# Editing an antibody Fv against a DUF2945 protein

The surface covered by the binder was a patch of β-strands and adjoining loops on a DUF2945 domain-containing protein from Nostocaceae. All structures and binding outcomes here were predicted, not measured.

Target, possibly a single domain of the protein: MAEQFKTGDKVEWKALQGVKTGEVVQKLTSPTNLRGNHIAASVDNPEYVVKSDQTRNEAAHKPDTLKKVEE

Starting Fv: VH: EVQLVESGGGVVQPGRSLRLSCAASGFTFSDYWMHWVRQAPGKGLEWVAVILLFGSSKYYADSVKGRFTISRDNSKSTLYLQMNNLRAEDTAVYYCAREGNTQNGTSNEDTLYFDYWGQGTLVTVSS VL: QSVLTQPPSVSAAPGQKVTISCSGSSSIMDSSGVSWYQQLPGTAPKLLIYDNKKRPSGIPDRFSGSKSGTSATLGITGLQTGDEADYYCGTLDSSTLGLVFGGGTKLTVL

Predicted structure:
């Protein structure tokens, strides 16, 4: 089964500068624009909007790039 | 054309509440991060709060934390500021401001700027 | 006391050039780009410069911006009487994740 996340989940991902952390704020299941950036999400290929702990950014992430952080 | 129109200002006593509104038009409101900025009479600009696209991500200046709540209704293209427990130092013109979106593909820079502002609404907190 | 320091006032004659400085600590100035705003008397602020040196559409090139070290500068050439206004710099404050403004500079065109 594909990895599932929900709003409020703490997550981490690898970026160029190292491991980053954040919180899931929205699941996207349809094409969506985020601040002018097109996100080609669908029911079969969902993406998750994550609010960064390090910056103000909210960005879409594919599920296979995210790892849930145990609380 | 982009328009931001604030309303809801007035004269209130300390400890009371007011709710400000900002009606947005001429752009896709739901695609922009929105802010409140205030300016006390004869003084400079002070950032107050920001709300991100989905309404759950909000940040506040320390001077208003716990008293003010920013919110938005994307279906009505309207930004709100609920101001509770008002104090004399909250007296100011309150502006609604739109944060500009970065257009170049190298937006790793965390640049914050306000490309459009409303005309402001005056809040006076006085006994 | 503002986190970003601007001179309280500057003045010059029509046709001349002025610069307005904006300085702060390295922790504030190194993390984000600086923006500049013009506030004409009795009006809302208007964006002049963002990301240190970029001009939005409709801002004439006699307005310029730069940043070096912990100081940013707004330059205005060919001064006009309509440039008489208050000018504010701003940048991201990493402690609040919002914008911090300088104290403002009153420009008088004599």
């Amino acid at each position: 089964m594909a990895e599932q996340f929900k709003t409020g989940d703490k997550v981490e991902w690898k970026a160029l500068q190292g491991v980053k952390t954040g919180e899931v704020v929205q699941k996207l299941t349809s094409p969506t624009n985020l601040r002018g950036n097109h996100i080609a999400a669908s029911v079969d290929n969902p993406e998750y909007v994550v609010k960064s702990d390090q910056t103000r950014n909210e960005a879409a992430h594919k599920p296979d790039t995210l790892k849930k952080v145990e609380e | 054309e982009v328009q931001l129109v604030e309303s809801g200002g007035g004269v209130v006593q300390p400890g009371r509440s007011l709710r400000l509104s900002c009606a947005a038009s001429g752009f896709t409101f739901s695609d922009y991060w929105m802010h409140w900025v205030r300016q006390a009479p004869g003084k400079g600009l002070e950032w107050v709060a920001v709300i991100l696209l989905f309404g759950s991500s909000k940040y506040y200046a320390d001077s208003v934390k716990g008293r003010f709540t920013i919110s938005r209704d994307n279906s009505k293209s309207t930004l709100y500021l609920q101001m509770n427990n008002l104090r004399a130092e909250d007296t100011a013109v309150y502006y609604c401001a739109r944060e500009g979106n970065t257009q170049n593909g190298t937006s790793n820079e965390d640049t914050l700027y306000f490309d459009y502002w409303g005309q402001g609404t005056l809040v006076t907190v006085s006994s | 006391q503002s986190v970003l320091t601007q001179p309280p006032s500057v003045s010059a004659a029509p046709g001349q050039k002025v610069t307005i400085s904006c300085s702060g600590s390295s922790s504030i100035m190194d993390s984000s780009g600086v923006s500049w705003y013009q506030q004409l008397p009795g009006t809302a602020p208007k964006l002049l410069i963002y990301d240190n040196k970029k001009r939005p559409s409709g801002i004439p090139d006699r307005f310029s911006g730069s940043k070096s070290g912990t100081s940013a500068t707004l330059g205005i050439t060919g001064l006009q009487t309509g440039d008489e206004a208050d000018y504010y710099c701003g940048t991201l404050d990493s402690s609040t994740l919002g914008l911090v403004f300088g104290g403002g500079t009153k420009l008088t065109v004599l």

Numbering runs sequentially along each chain, not by an antibody scheme. Each mutant was built on and compared with the reference, the best design up to that point. The first reference was the starting Fv, which could not be placed reliably on the target.

## Heavy Asp31Asn/Asp110Leu

Heavy Asp31Asn/Asp110Leu seemed to lower predicted affinity and was dropped. The edits removed negative charges from CDR-H1 and CDR-H3. Neither mutant nor reference had a dependable pose, so contacts offered no explanation.

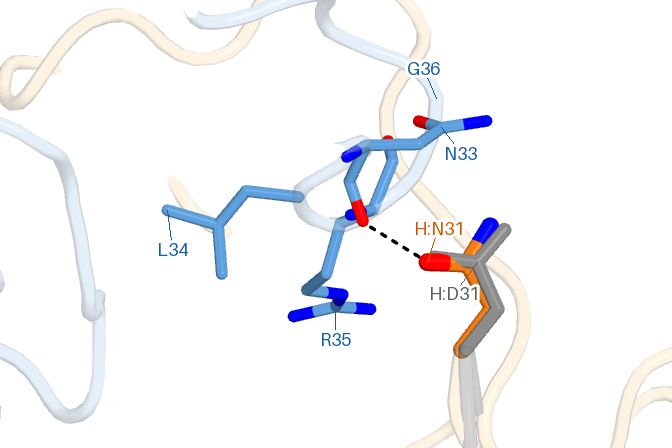
Heavy Asp31Asn beside target Asn33, Leu34, Arg35 and Gly36, with the old side chain gray, the new one orange and the target blue. Dashes in these pictures mark polar contacts in a single prediction; some don't hold up in repeat predictions, and the text doesn't count them.

## Heavy Asp31Ser

The heavy Asp31Ser mutant was predicted to bind less strongly and was set aside. Its pose was also uncertain. Both mutants lacking Asp31 had fared worse, hinting that the carboxylate was useful.

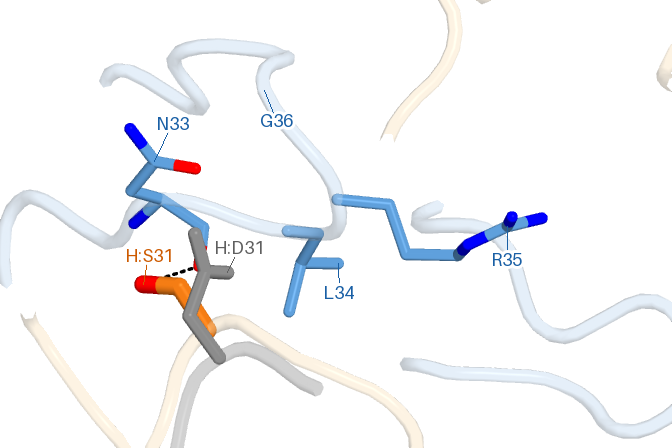
Heavy Asp31Ser with target Asn33, Leu34, Arg35 and Gly36.

## Light Leu97Lys

With light Leu97Lys, engagement with the target was expected to improve, and this mutant became the reference. A credible pose emerged, with the CDR-L3 lysine lying against target Arg56. Both are positive, so charge attraction was not the reason. Lysine may have suited this polar loop by combining a long aliphatic stem with a hydrogen-bonding tip.

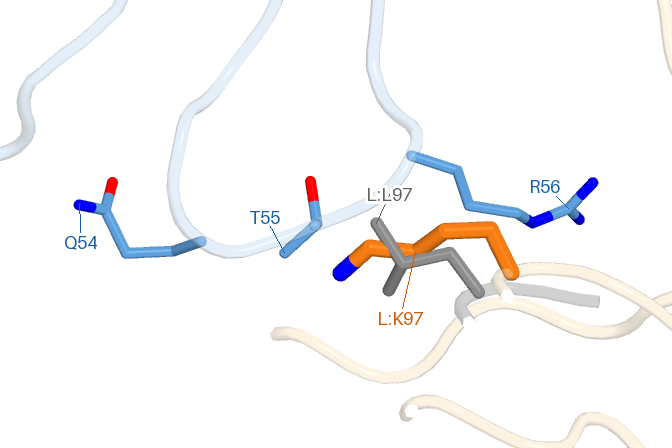
Light Leu97Lys with target Gln54, Thr55 and Arg56.

## Heavy Trp33Tyr

Versus the reference, heavy Trp33Tyr bound far better in the model and was carried forward. In CDR-H1, tryptophan had rested against target Arg35 and Arg56. Tyrosine kept Arg35, contacted target Asn57 and Glu58, and hydrogen-bonded to both the backbone and side chain of Glu58. It probably helped by offering a polar tip while retaining an aromatic face for the arginine.

The pose shifted, giving up some contacts, including that of heavy Leu53 with target Leu34. Heavy Leu52 reached target Lys51 and Arg56, and the heavy Phe54 backbone bonded to Glu58.

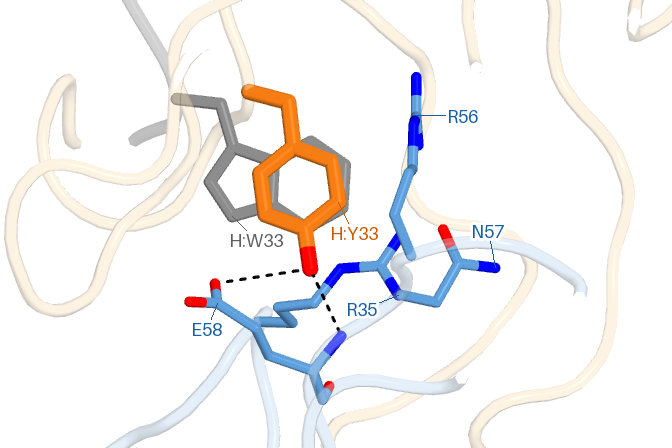
Heavy Trp33Tyr with target Arg35, Arg56, Asn57 and Glu58.

## Heavy Phe54Val

Under heavy Phe54Val, computed affinity went up, and the edit was kept. The CDR-H2 phenylalanine had touched target Val25, Gln26, Leu34, Val49 and Glu58. Valine gave up Leu34 and Val49 but retained the rest, including the backbone bond to Glu58. Elsewhere, heavy Glu99 gained a salt bridge to target Arg35, and heavy Asp31 met target Gly36. A compact hydrophobic group may have let the neighboring loops seat better.

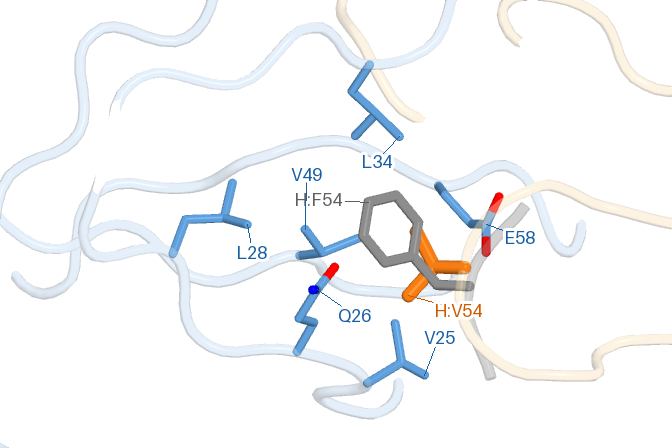
Heavy Phe54Val with target Val25, Gln26, Leu28, Leu34, Val49 and Glu58.

## Heavy Thr106Leu/Ser107Ile

As a result of heavy Thr106Leu/Ser107Ile, predicted affinity fell sharply, and the reference stood. In CDR-H3, Thr106 had made no lasting contact and Ser107 had only grazed target Arg35 and Ala59. Neither hydrophobic replacement found a steady partner, while adjacent heavy Asn108 lost hydrogen bonds to target Val50 and Thr55. One or both edits may have distorted the loop.

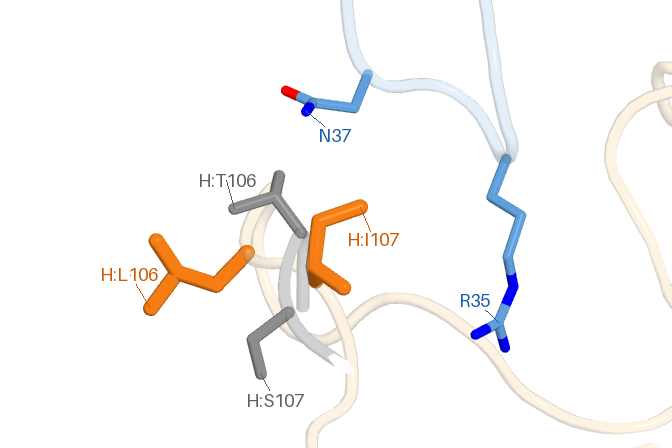
Heavy Thr106Leu/Ser107Ile with target Arg35 and Asn37, the old binder overlaid on the new pose.

## Heavy Tyr33His

Heavy Tyr33His appeared to leave modelled affinity much lower and was rejected. Histidine touched and hydrogen-bonded to target Asn57 but lost tyrosine's hold on target Arg35 and Glu58. The pose moved, and heavy Leu52 and Leu53 also let go of Glu58. The smaller ring probably could not span the same distance.

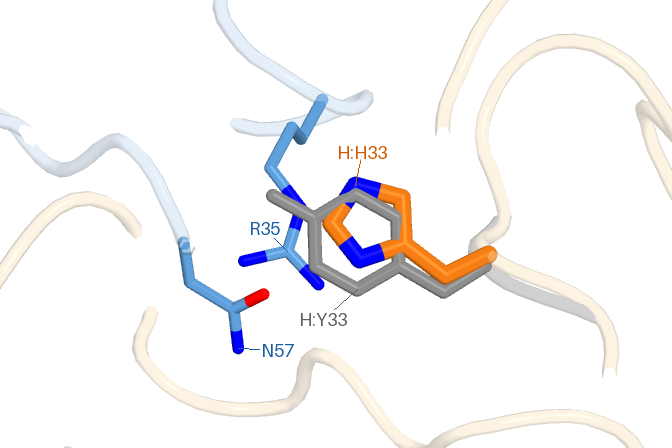
Heavy Tyr33His with target Arg35 and Asn57, the old binder overlaid on the new pose.

## Heavy Tyr59Asp/Ser107Arg

The heavy Tyr59Asp/Ser107Arg mutant was expected to bind much less strongly and was discarded. Tyr59, in CDR-H2, had hydrogen-bonded to target Lys51 and leaned on target Arg56, whereas Ser107 had been marginal. The mutant had no reliable pose, and the effects of the two edits could not be separated.

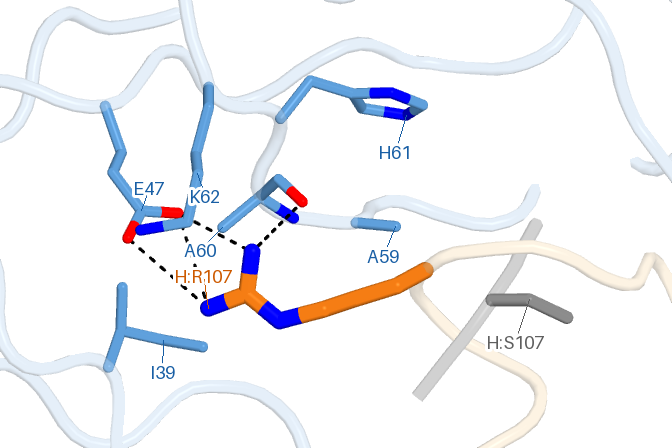
Heavy Ser107Arg with target Ile39, Glu47, Ala59, Ala60, His61 and Lys62.

## Heavy Glu109Asp

With heavy Glu109Asp, predicted engagement was roughly preserved, and the reference stayed unchanged. The CDR-H3 glutamate had lain against target Lys20, while the shorter aspartate only brushed target Ala15, Lys20, Thr55 and Asn57. Heavy Glu99 and Asp110 also lost their salt bridges to target Arg35. The contacts did not explain why this cost so little.

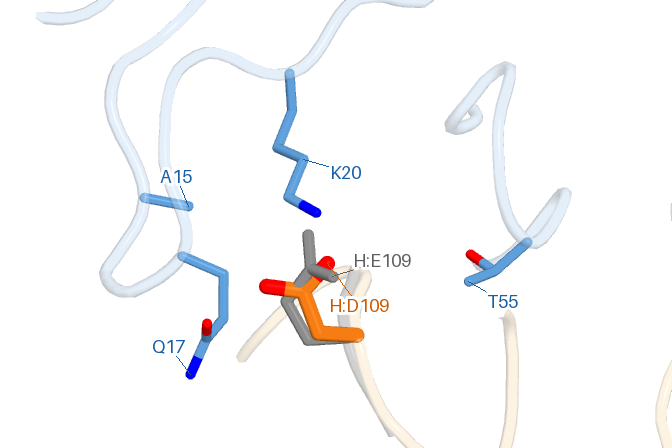
Heavy Glu109Asp with target Ala15, Gln17, Lys20 and Thr55.

## Heavy Val54Ser

Compared with the reference, heavy Val54Ser was computed to bind far worse and was dropped. Serine kept none of valine's contacts with target Val25, Gln26 and Glu58. The pose shifted, and heavy Tyr33, Leu52 and Leu53 all lost contacts with Glu58. Small size was evidently not enough, and some nonpolar bulk seemed necessary to hold CDR-H2 in place.

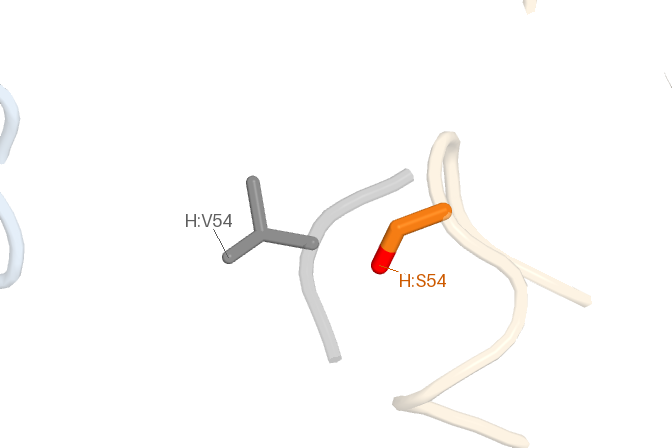
Heavy Val54Ser, the old binder overlaid on the new pose, with no target residue near enough to draw.

## Heavy Gly55Asn/Ser57Asp

Under heavy Gly55Asn/Ser57Asp, predicted affinity rose, and both CDR-H2 edits entered the reference. Gly55 had lacked a steady contact, and asparagine lightly touched target Val25 and Glu58. Asp57 replaced serine's hydrogen bond to target Lys51 with a salt bridge, although it also sat near the like-charged Glu58. The salt bridge was a plausible source of the gain, but neither edit was tested alone.

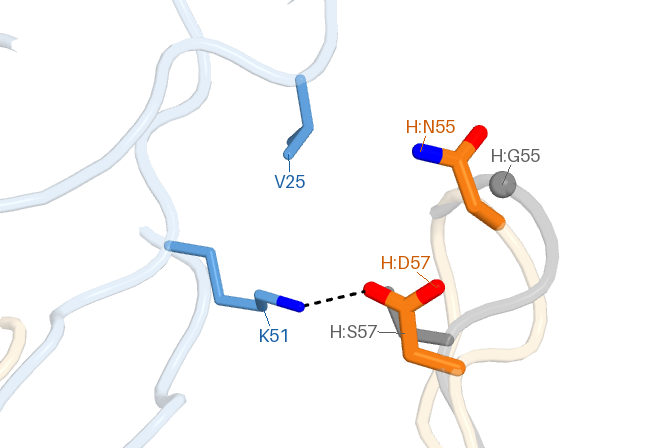
Heavy Gly55Asn/Ser57Asp with target Val25 and Lys51.

## Heavy Val54Tyr

Following heavy Val54Tyr, modelled affinity decreased, so valine stayed. Tyrosine retained valine's contacts and added target Val49, but heavy Asn108 and Asp110 lost backbone hydrogen bonds to target Asn57. As with phenylalanine, a large ring touched more of the target yet fared worse, perhaps because it disturbed the fit of CDR-H3.

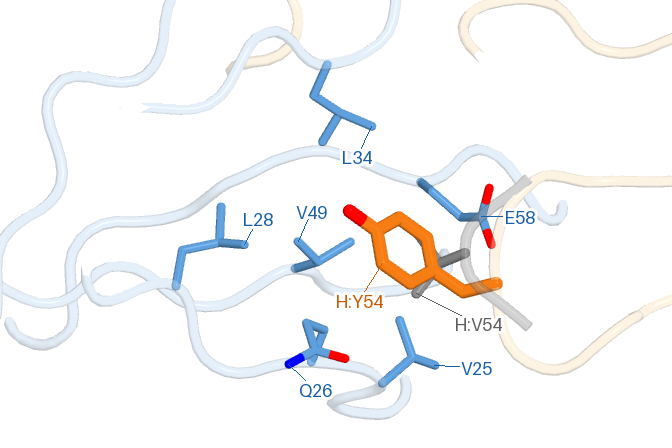
Heavy Val54Tyr with target Val25, Gln26, Leu28, Leu34, Val49 and Glu58.

## Heavy Tyr59Asp

On its own, heavy Tyr59Asp seemed to leave predicted affinity far lower and was not kept. Aspartate lost tyrosine's contacts with target Lys51 and Arg56 and formed no stable new ones. The salt bridge from heavy Glu99 to target Arg35 also disappeared. A negative charge might look suited to these basic residues, but aspartate was probably too short to reach them.

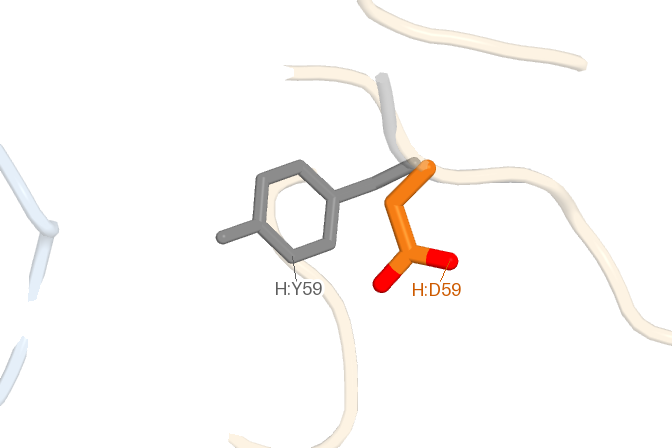
Heavy Tyr59Asp, the old binder overlaid on the new pose, with no target residue close enough to show.

## Heavy Tyr33Asn

The heavy Tyr33Asn mutant was predicted to bind much more weakly and was rejected. Like histidine, asparagine hydrogen-bonded to target Asn57 and gave up target Arg35 and Glu58. The pose moved, and new CDR-H3 hydrogen bonds did not offset the CDR-H2 contacts lost at target Val25 and Glu58. Hydrogen bonding without tyrosine's reach appeared insufficient.

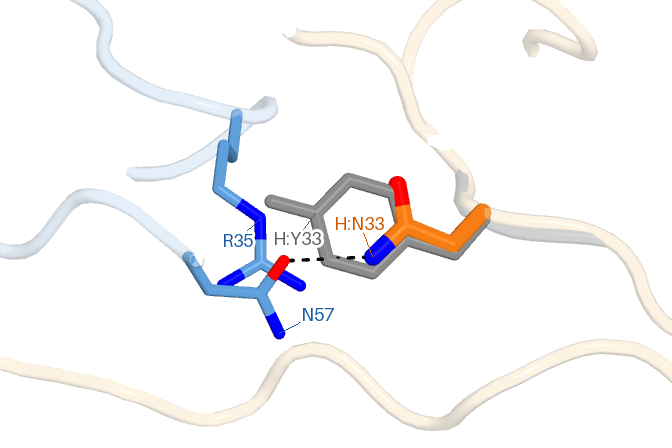
Heavy Tyr33Asn with target Arg35 and Asn57, the old binder overlaid on the new pose.

## Heavy Val50Asp/Asp110Leu

With heavy Val50Asp/Asp110Leu, engagement was expected to be severely impaired, and the reference was retained. In CDR-H2, Asp50 turned a glancing contact with target Arg56 into a salt bridge. In CDR-H3, Leu110 kept its backbone bond to target Asn57 but lost the salt bridge to target Arg35, while heavy Asn108 lost a bond to Asn57. Either removing the charge at heavy 110 or partly burying one at heavy 50 could have been responsible.

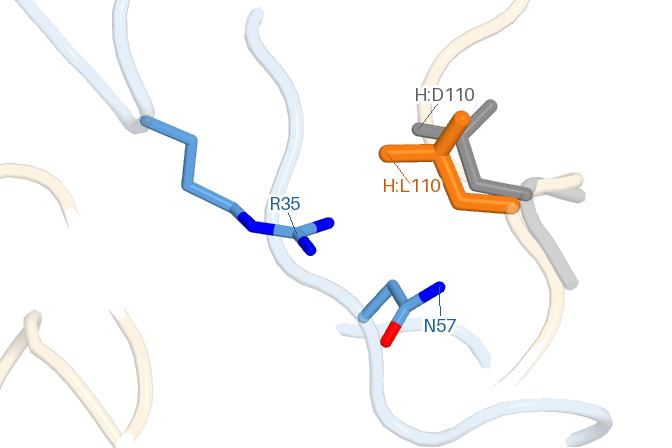
Heavy Asp110Leu with target Arg35 and Asn57.

## The resulting design

The best design combined light Leu97Lys with heavy Trp33Tyr/Phe54Val/Gly55Asn/Ser57Asp. It was predicted to bind far better than the starting Fv, with a confidently modelled interface.

Final Fv: VH: EVQLVESGGGVVQPGRSLRLSCAASGFTFSDYYMHWVRQAPGKGLEWVAVILLVNSDKYYADSVKGRFTISRDNSKSTLYLQMNNLRAEDTAVYYCAREGNTQNGTSNEDTLYFDYWGQGTLVTVSS VL: QSVLTQPPSVSAAPGQKVTISCSGSSSIMDSSGVSWYQQLPGTAPKLLIYDNKKRPSGIPDRFSGSKSGTSATLGITGLQTGDEADYYCGTLDSSTKGLVFGGGTKLTVL

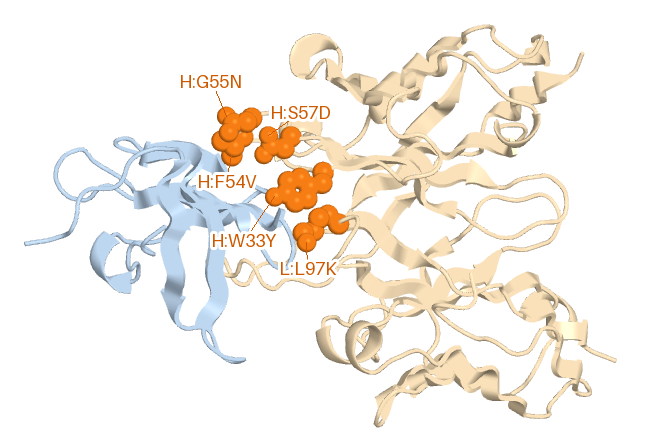
The final complex, with the target pale blue, the binder pale orange and side chains that differ from the start as orange spheres.

## What the predictions favored

The modelled interface centered on target Arg35, Lys51 and the stretch from Arg56 to Glu58. The predictions favored tyrosine at heavy 33, spanning Arg35 and Glu58, over tryptophan, histidine or asparagine. At heavy 54 they favored a compact hydrophobic side chain against target Val25 and Gln26, with the backbones of heavy 53 and 54 bonded to Glu58.

Around target Lys51 and Arg56, they favored tyrosine at heavy 59, lysine at light 97, and the heavy Asn55/Asp57 pair. In CDR-H3, heavy Glu99 and Asp110 paired with target Arg35, and heavy Asn108 hydrogen-bonded to target Val50, Thr55, Asn57 and His61, though none of these three was edited alone. Heavy 109 accepted either acidic residue.

The predictions argued against shortening either interface tyrosine, placing serine or an aromatic ring at heavy 54, making heavy 106 and 107 both hydrophobic, or combining heavy Asp50 with Leu110. More tentatively, they favored keeping heavy Asp31. An extra contact or salt bridge was no guarantee of a predicted gain when hydrogen bonds to target Asn57 or Glu58 were lost along the way.